Mutations in a minibinder designed against sporulation protein YqfC

The target was sporulation protein YqfC from Eubacteriales, or possibly one domain of it. Its site combined strand residues, including T12, K17, I59, I66 and F90, with loop residues, including L13, I14, M37, K38, S61 to K64 and Q87. The starting binder, 68 residues long, met this mixed hydrophobic and polar surface mainly through its first and third helices.

Target sequence: MTELLYEIQMHTLIGIKYGSMYAKILDDEVKGIMNLMKQSTSFYGKINKNGDCEIQGQIISLTKTIPYQAIGKIKKETVELDMHTNQGEFHIAGKGTQNEKILQLYC

Starting binder sequence: NESAAELRRRVRRIRAAEIREVIRRGAALTPEEEREYRAFFERNGNDLLFDMMMQDLEDVAEARRARQ

All structures and binding changes came from a structure prediction model, and none was measured. Each design was made from and compared with the reference, the best design up to that point. Mutations always refer to the binder.

When N46Y was introduced into the loop before helix 3, predicted affinity held. The asparagine had hydrogen-bonded to the backbone of target Q87, whereas the tyrosine rested against that residue, apparently an even exchange. The reference was unchanged.

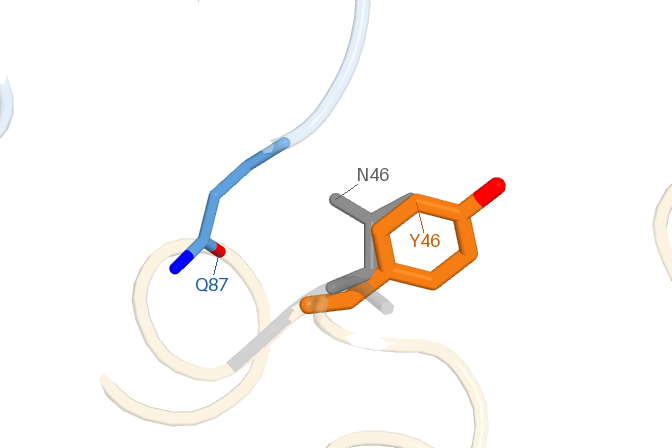
N46Y beside target Q87, with the old side chain in gray, the new one in orange and the target in blue. These views use one predicted model apiece and draw its polar contacts as dashes; the text follows the consensus of the predictions, so the two can differ.

The design combining D47S and L48V in helix 3 was predicted to perform on par with the reference and was not kept. S47 lost the salt bridge to target K64 but added a hydrogen bond to Q87. The smaller V48 retained target I66 and Q87 but no longer reached I59 or F90. Binder F41 gained contact with target I14, so gains may have offset losses.

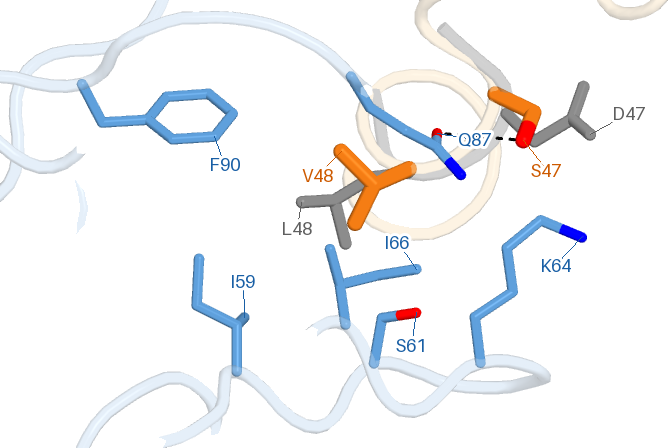
D47S and L48V with target I59, S61, K64, I66, Q87 and F90.

After N46V, the modelled interface was plausibly more stable, and this design became the reference. Valine gave up the hydrogen bond to the target Q87 backbone and only grazed that residue, so the contacts did not explain the gain.

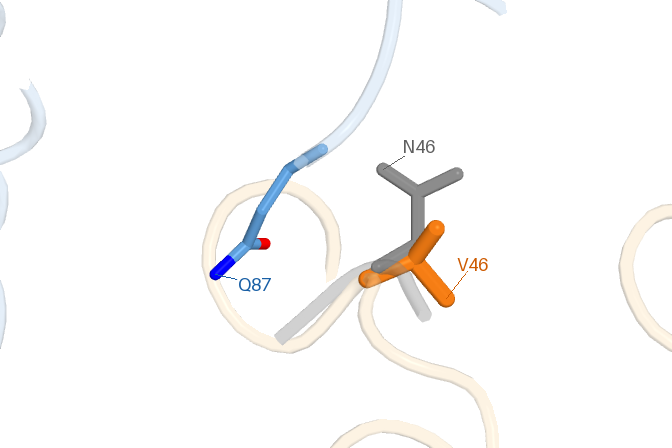
N46V beside target Q87.

Q55E in helix 3 was expected to raise affinity and was carried forward. The glutamine had only brushed target K38 and L62, whereas the glutamate formed salt bridges with K17 and K38 and lay against M37. A negative charge between two lysines probably accounted for the improvement.

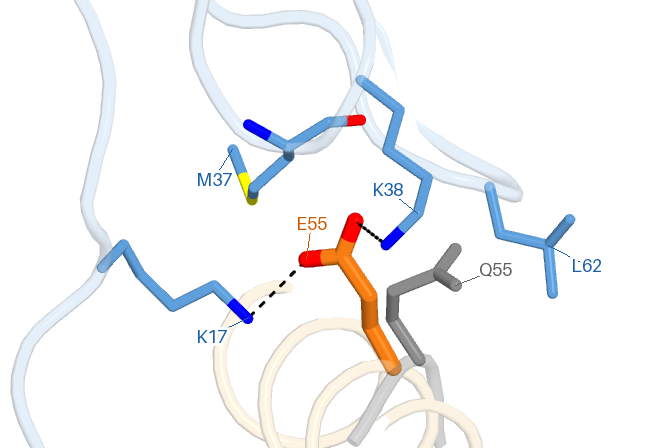
Q55E with target K17, M37, K38 and L62.

The helix 3 pair L49A and D56T greatly weakened predicted binding and was discarded. L49 had nestled against target I14 and F90, but alanine scarcely reached I14. T56 reduced a salt bridge with target K17 to a hydrogen bond. Either loss could have mattered, and a new contact between binder M52 and target I14 did not compensate.

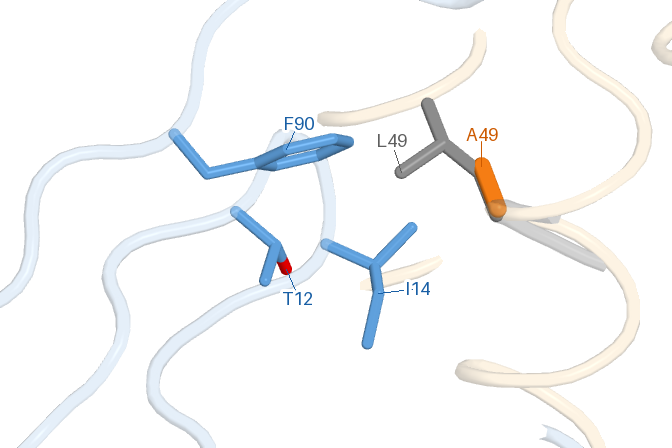
L49A with target T12, I14 and F90.

For E55L, computed affinity decreased, and the glutamate was retained. Leucine lay against target M37 and L62 but could not form the salt bridges to K17 and K38. Binder E62 picked up K38, while binder L49 lost target F90. Charge appeared more useful at position 55 than hydrophobic contact.

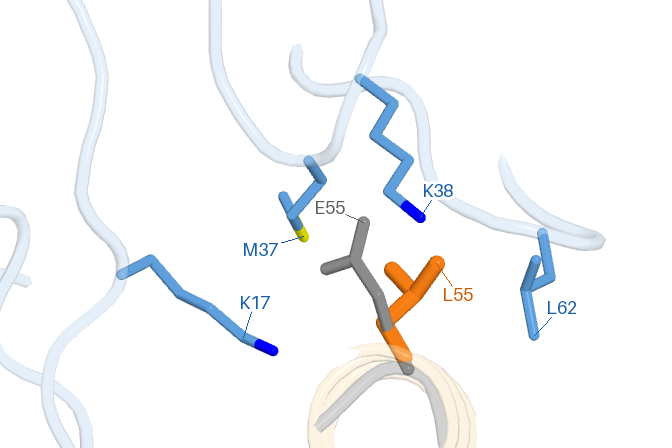
E55L with target K17, M37, K38 and L62.

With D51Y in helix 3, predicted affinity fell sharply, and the mutation was rejected. The aspartate had hydrogen-bonded to target S61 and T63, including the T63 backbone. The variant could not be placed reliably, but a bulky ring would probably fit poorly where a short carboxylate had gathered these bonds.

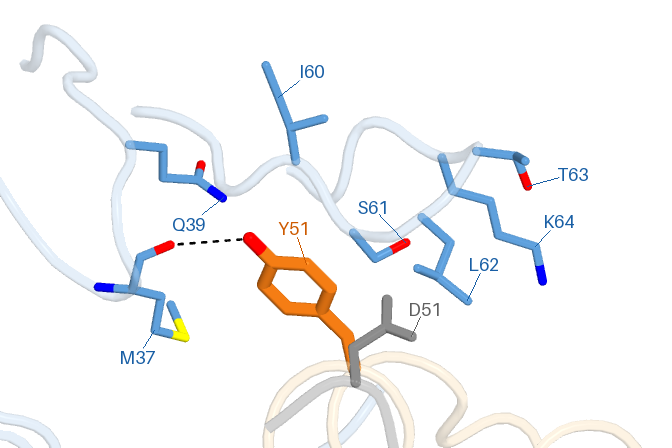
D51Y with target M37 and the S61 to K64 loop, among other residues.

The design with L48I and D56S was predicted to outperform the reference and replaced it. I48 kept target I59 and the backbone hydrogen bond to Q87, lost F90, and added contact with S61, I66 and Q87. S56 exchanged the salt bridge to target K17 for a hydrogen bond. Broader packing at position 48 may have helped, although neither mutation was tested alone. Since T56 had made the same exchange, L49A became the likelier cause of that earlier decline.

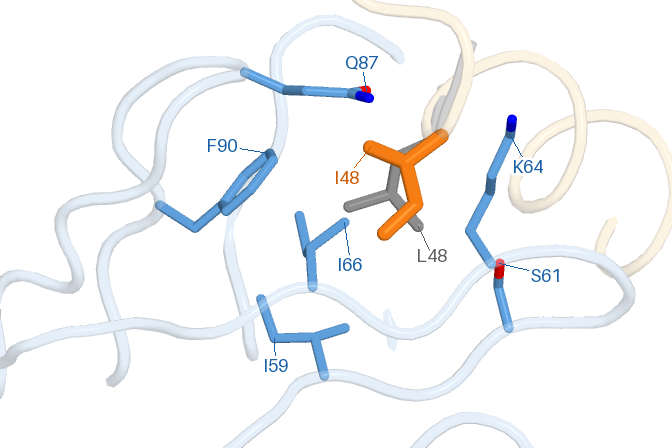
L48I with target I59, S61, K64, I66, Q87 and F90.

After I19W in helix 1, the modelled interface was plausibly less stable, and the design was set aside. Tryptophan touched target I14 as isoleucine had, but binder F41 and L49 both lost that contact, suggesting that the large ring crowded its neighbours.

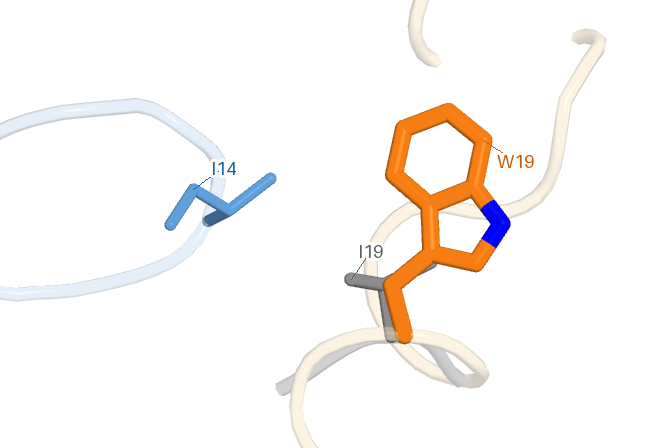
I19W beside target I14.

I19A was expected to leave affinity intact, and the reference stood. Alanine still reached target I14. Binder L49 lost I14, but M52 gained it and R20 gained target L13. Position 19 thus seemed to tolerate a smaller side chain more readily than a larger one.

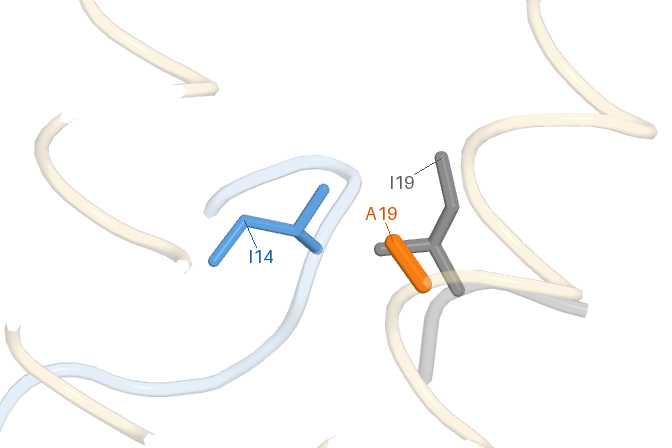
I19A beside target I14.

The helix 1 mutation R20A greatly weakened predicted binding and was dropped. Arginine had hydrogen-bonded to the backbone of target L13 while lying against I14, and alanine made no lasting contact. Binder I48 also lost target S61. The long side chain and its polar tip probably anchored helix 1 to this loop.

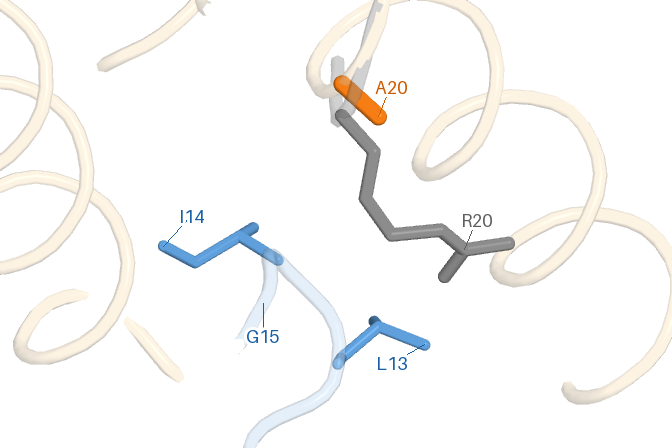
R20A with target L13, I14 and G15.

For R12L in helix 1 with N44H in helix 2, computed affinity decreased steeply, and the pair was not kept. Neither original residue had held a persistent contact with the target, and the variant had no dependable binding position. The contacts therefore offered no explanation.

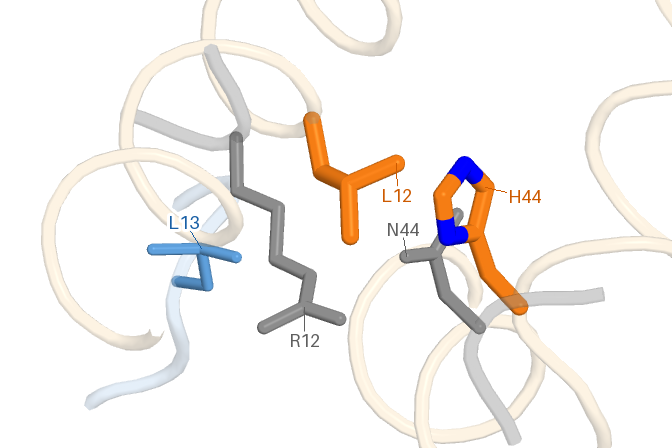
R12L and N44H with target L13, the variant laid onto the earlier design's pose.

When M53E and E55Y were introduced together in helix 3, predicted affinity fell far, and both were discarded. M53 had only skimmed target I14, while E55 had paired with K17 and K38. The variant's placement was uncertain. Removing the lysines' partner was a plausible cause, but a new charge near I14 could also have contributed.

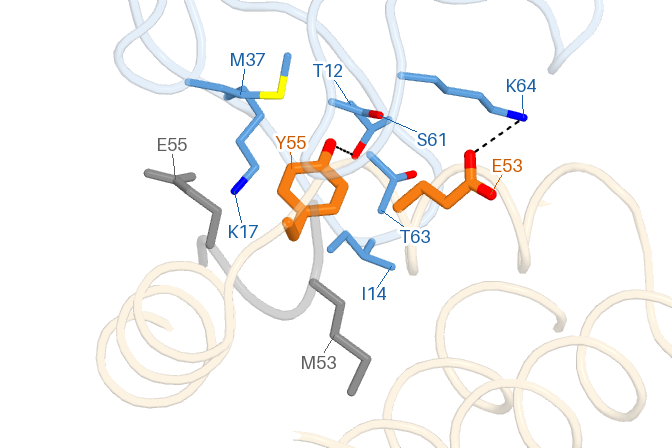
M53E and E55Y with target I14, K17 and M37, among other residues.

The A16I design, altered in helix 1, was predicted to perform worse than the reference, which remained in place. Both residues contacted target L13. Around target I14, binder I19 and F41 lost contact while R20, M52 and M53 gained new interactions. The added bulk may have shifted the helix unfavorably.

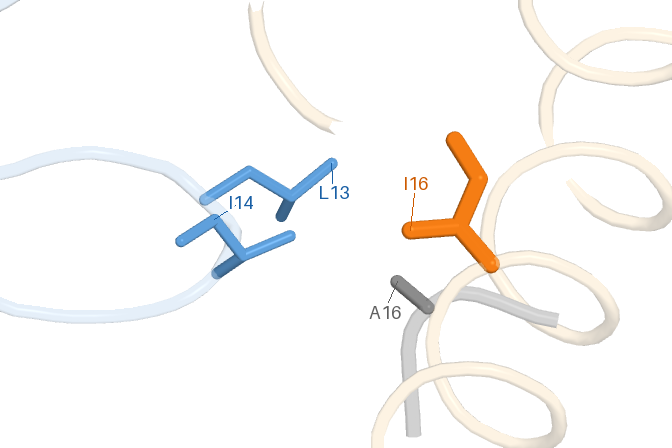
A16I with target L13 and I14, the old binder laid onto the new pose.

After A28P and D47G, the modelled interface was plausibly as stable as before, and neither was adopted. Loop position 28 stayed clear of the target. G47 kept the backbone hydrogen bond to target Q87 but lost the side-chain bonds to Q87 and K64. Binder E42 took over the K64 salt bridge, perhaps cushioning the loss.

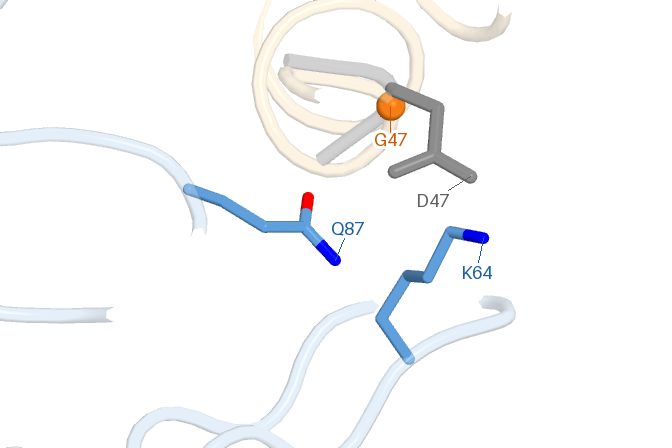
D47G with target K64 and Q87.

R12L together with I19A was expected to raise affinity, and this design became the reference. Unlike the arginine, L12 settled against target L13. A19 kept target I14, which binder M52 gained and F41 lost, and binder R20 added target G15. Because I19A alone had been neutral, the new leucine contact probably helped, at least alongside A19. The earlier decline with R12L may therefore have reflected N44H or the retained I19.

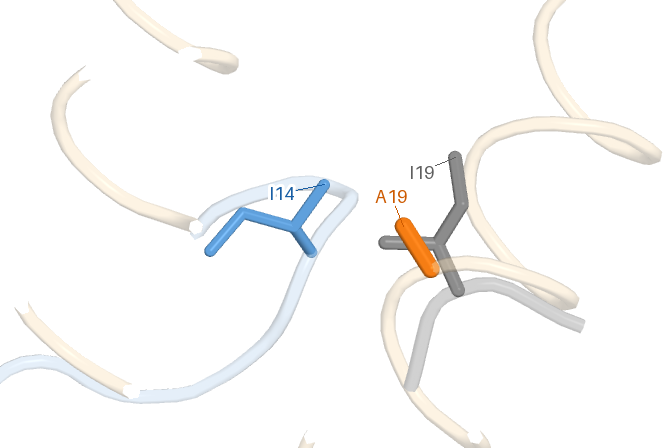
I19A beside target I14 in the design also carrying R12L.

The pair L12G and E62V, in helices 1 and 3, greatly weakened predicted binding and was rejected. Glycine removed the contact with target L13, and valine removed a marginal one with K38. Binder L49 also lost target I14. Lost packing and glycine's low helix propensity made L12G the likelier cause, although it was not isolated.

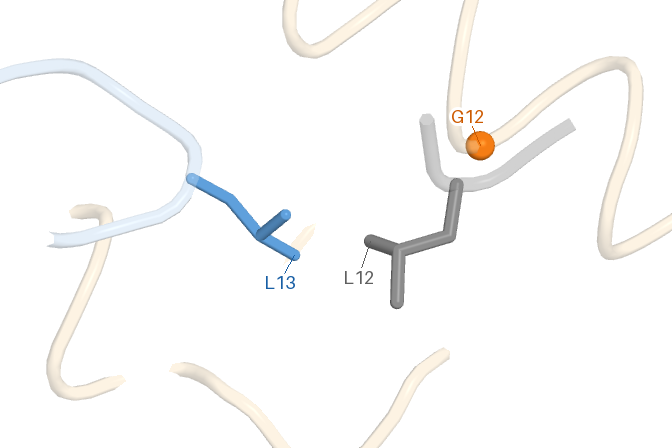
L12G beside target L13.

For R20Y with E55I, computed affinity decreased markedly, and the reference was kept. R20 had engaged target L13, I14 and G15, and E55 had engaged K17, K38 and M37. Neither replacement held a contact. The binder shifted, with V46 leaving target Q87 and L49 leaving I14 and F90, consistent with the loss of two polar anchors.

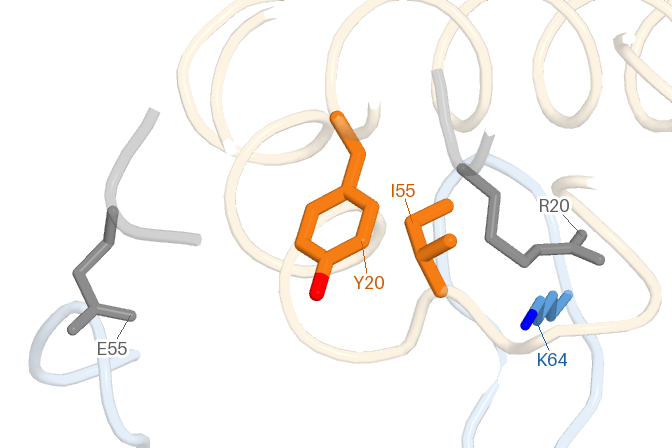
R20Y and E55I with target K64, the old binder laid onto the new pose.

The best design overall carried R12L, I19A, N46V, L48I, Q55E and D56S. It was predicted to bind far better than the starting design, with a confidently modelled interface.

Final binder sequence: NESAAELRRRVLRIRAAEAREVIRRGAALTPEEEREYRAFFERNGVDILFDMMMESLEDVAEARRARQ

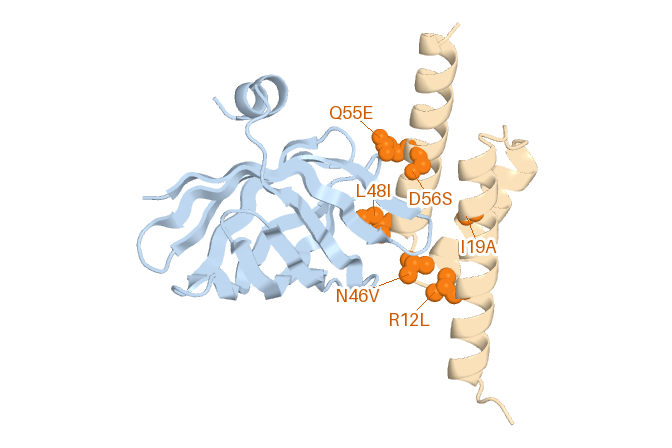
The final complex, with the target in pale blue, the binder in pale orange and side chains differing from the start as orange spheres.

Taken together, the predictions favored hydrophobic packing held in place by a few polar anchors. Around target L13 and I14, they favored binder leucines at 12 and 49, alanine at 16, and alanine or isoleucine at 19. Binder I48 covered target I59 and I66, while M52, which was never mutated, lay among target M10, T12, I14, M37 and F90. The preferred anchors were binder R20 at the target L13 backbone, D51 at target S61 and T63, and E55 between target K17 and K38. Valine was favored at binder position 46, serine sufficed at 56, and position 47 tolerated several side chains while its backbone bonded to target Q87. The predictions disfavored added bulk at 16, 19 and 51, removal of the arginine at 20 or the negative charge at 55 and, less certainly, truncation of the leucines at 12 and 49.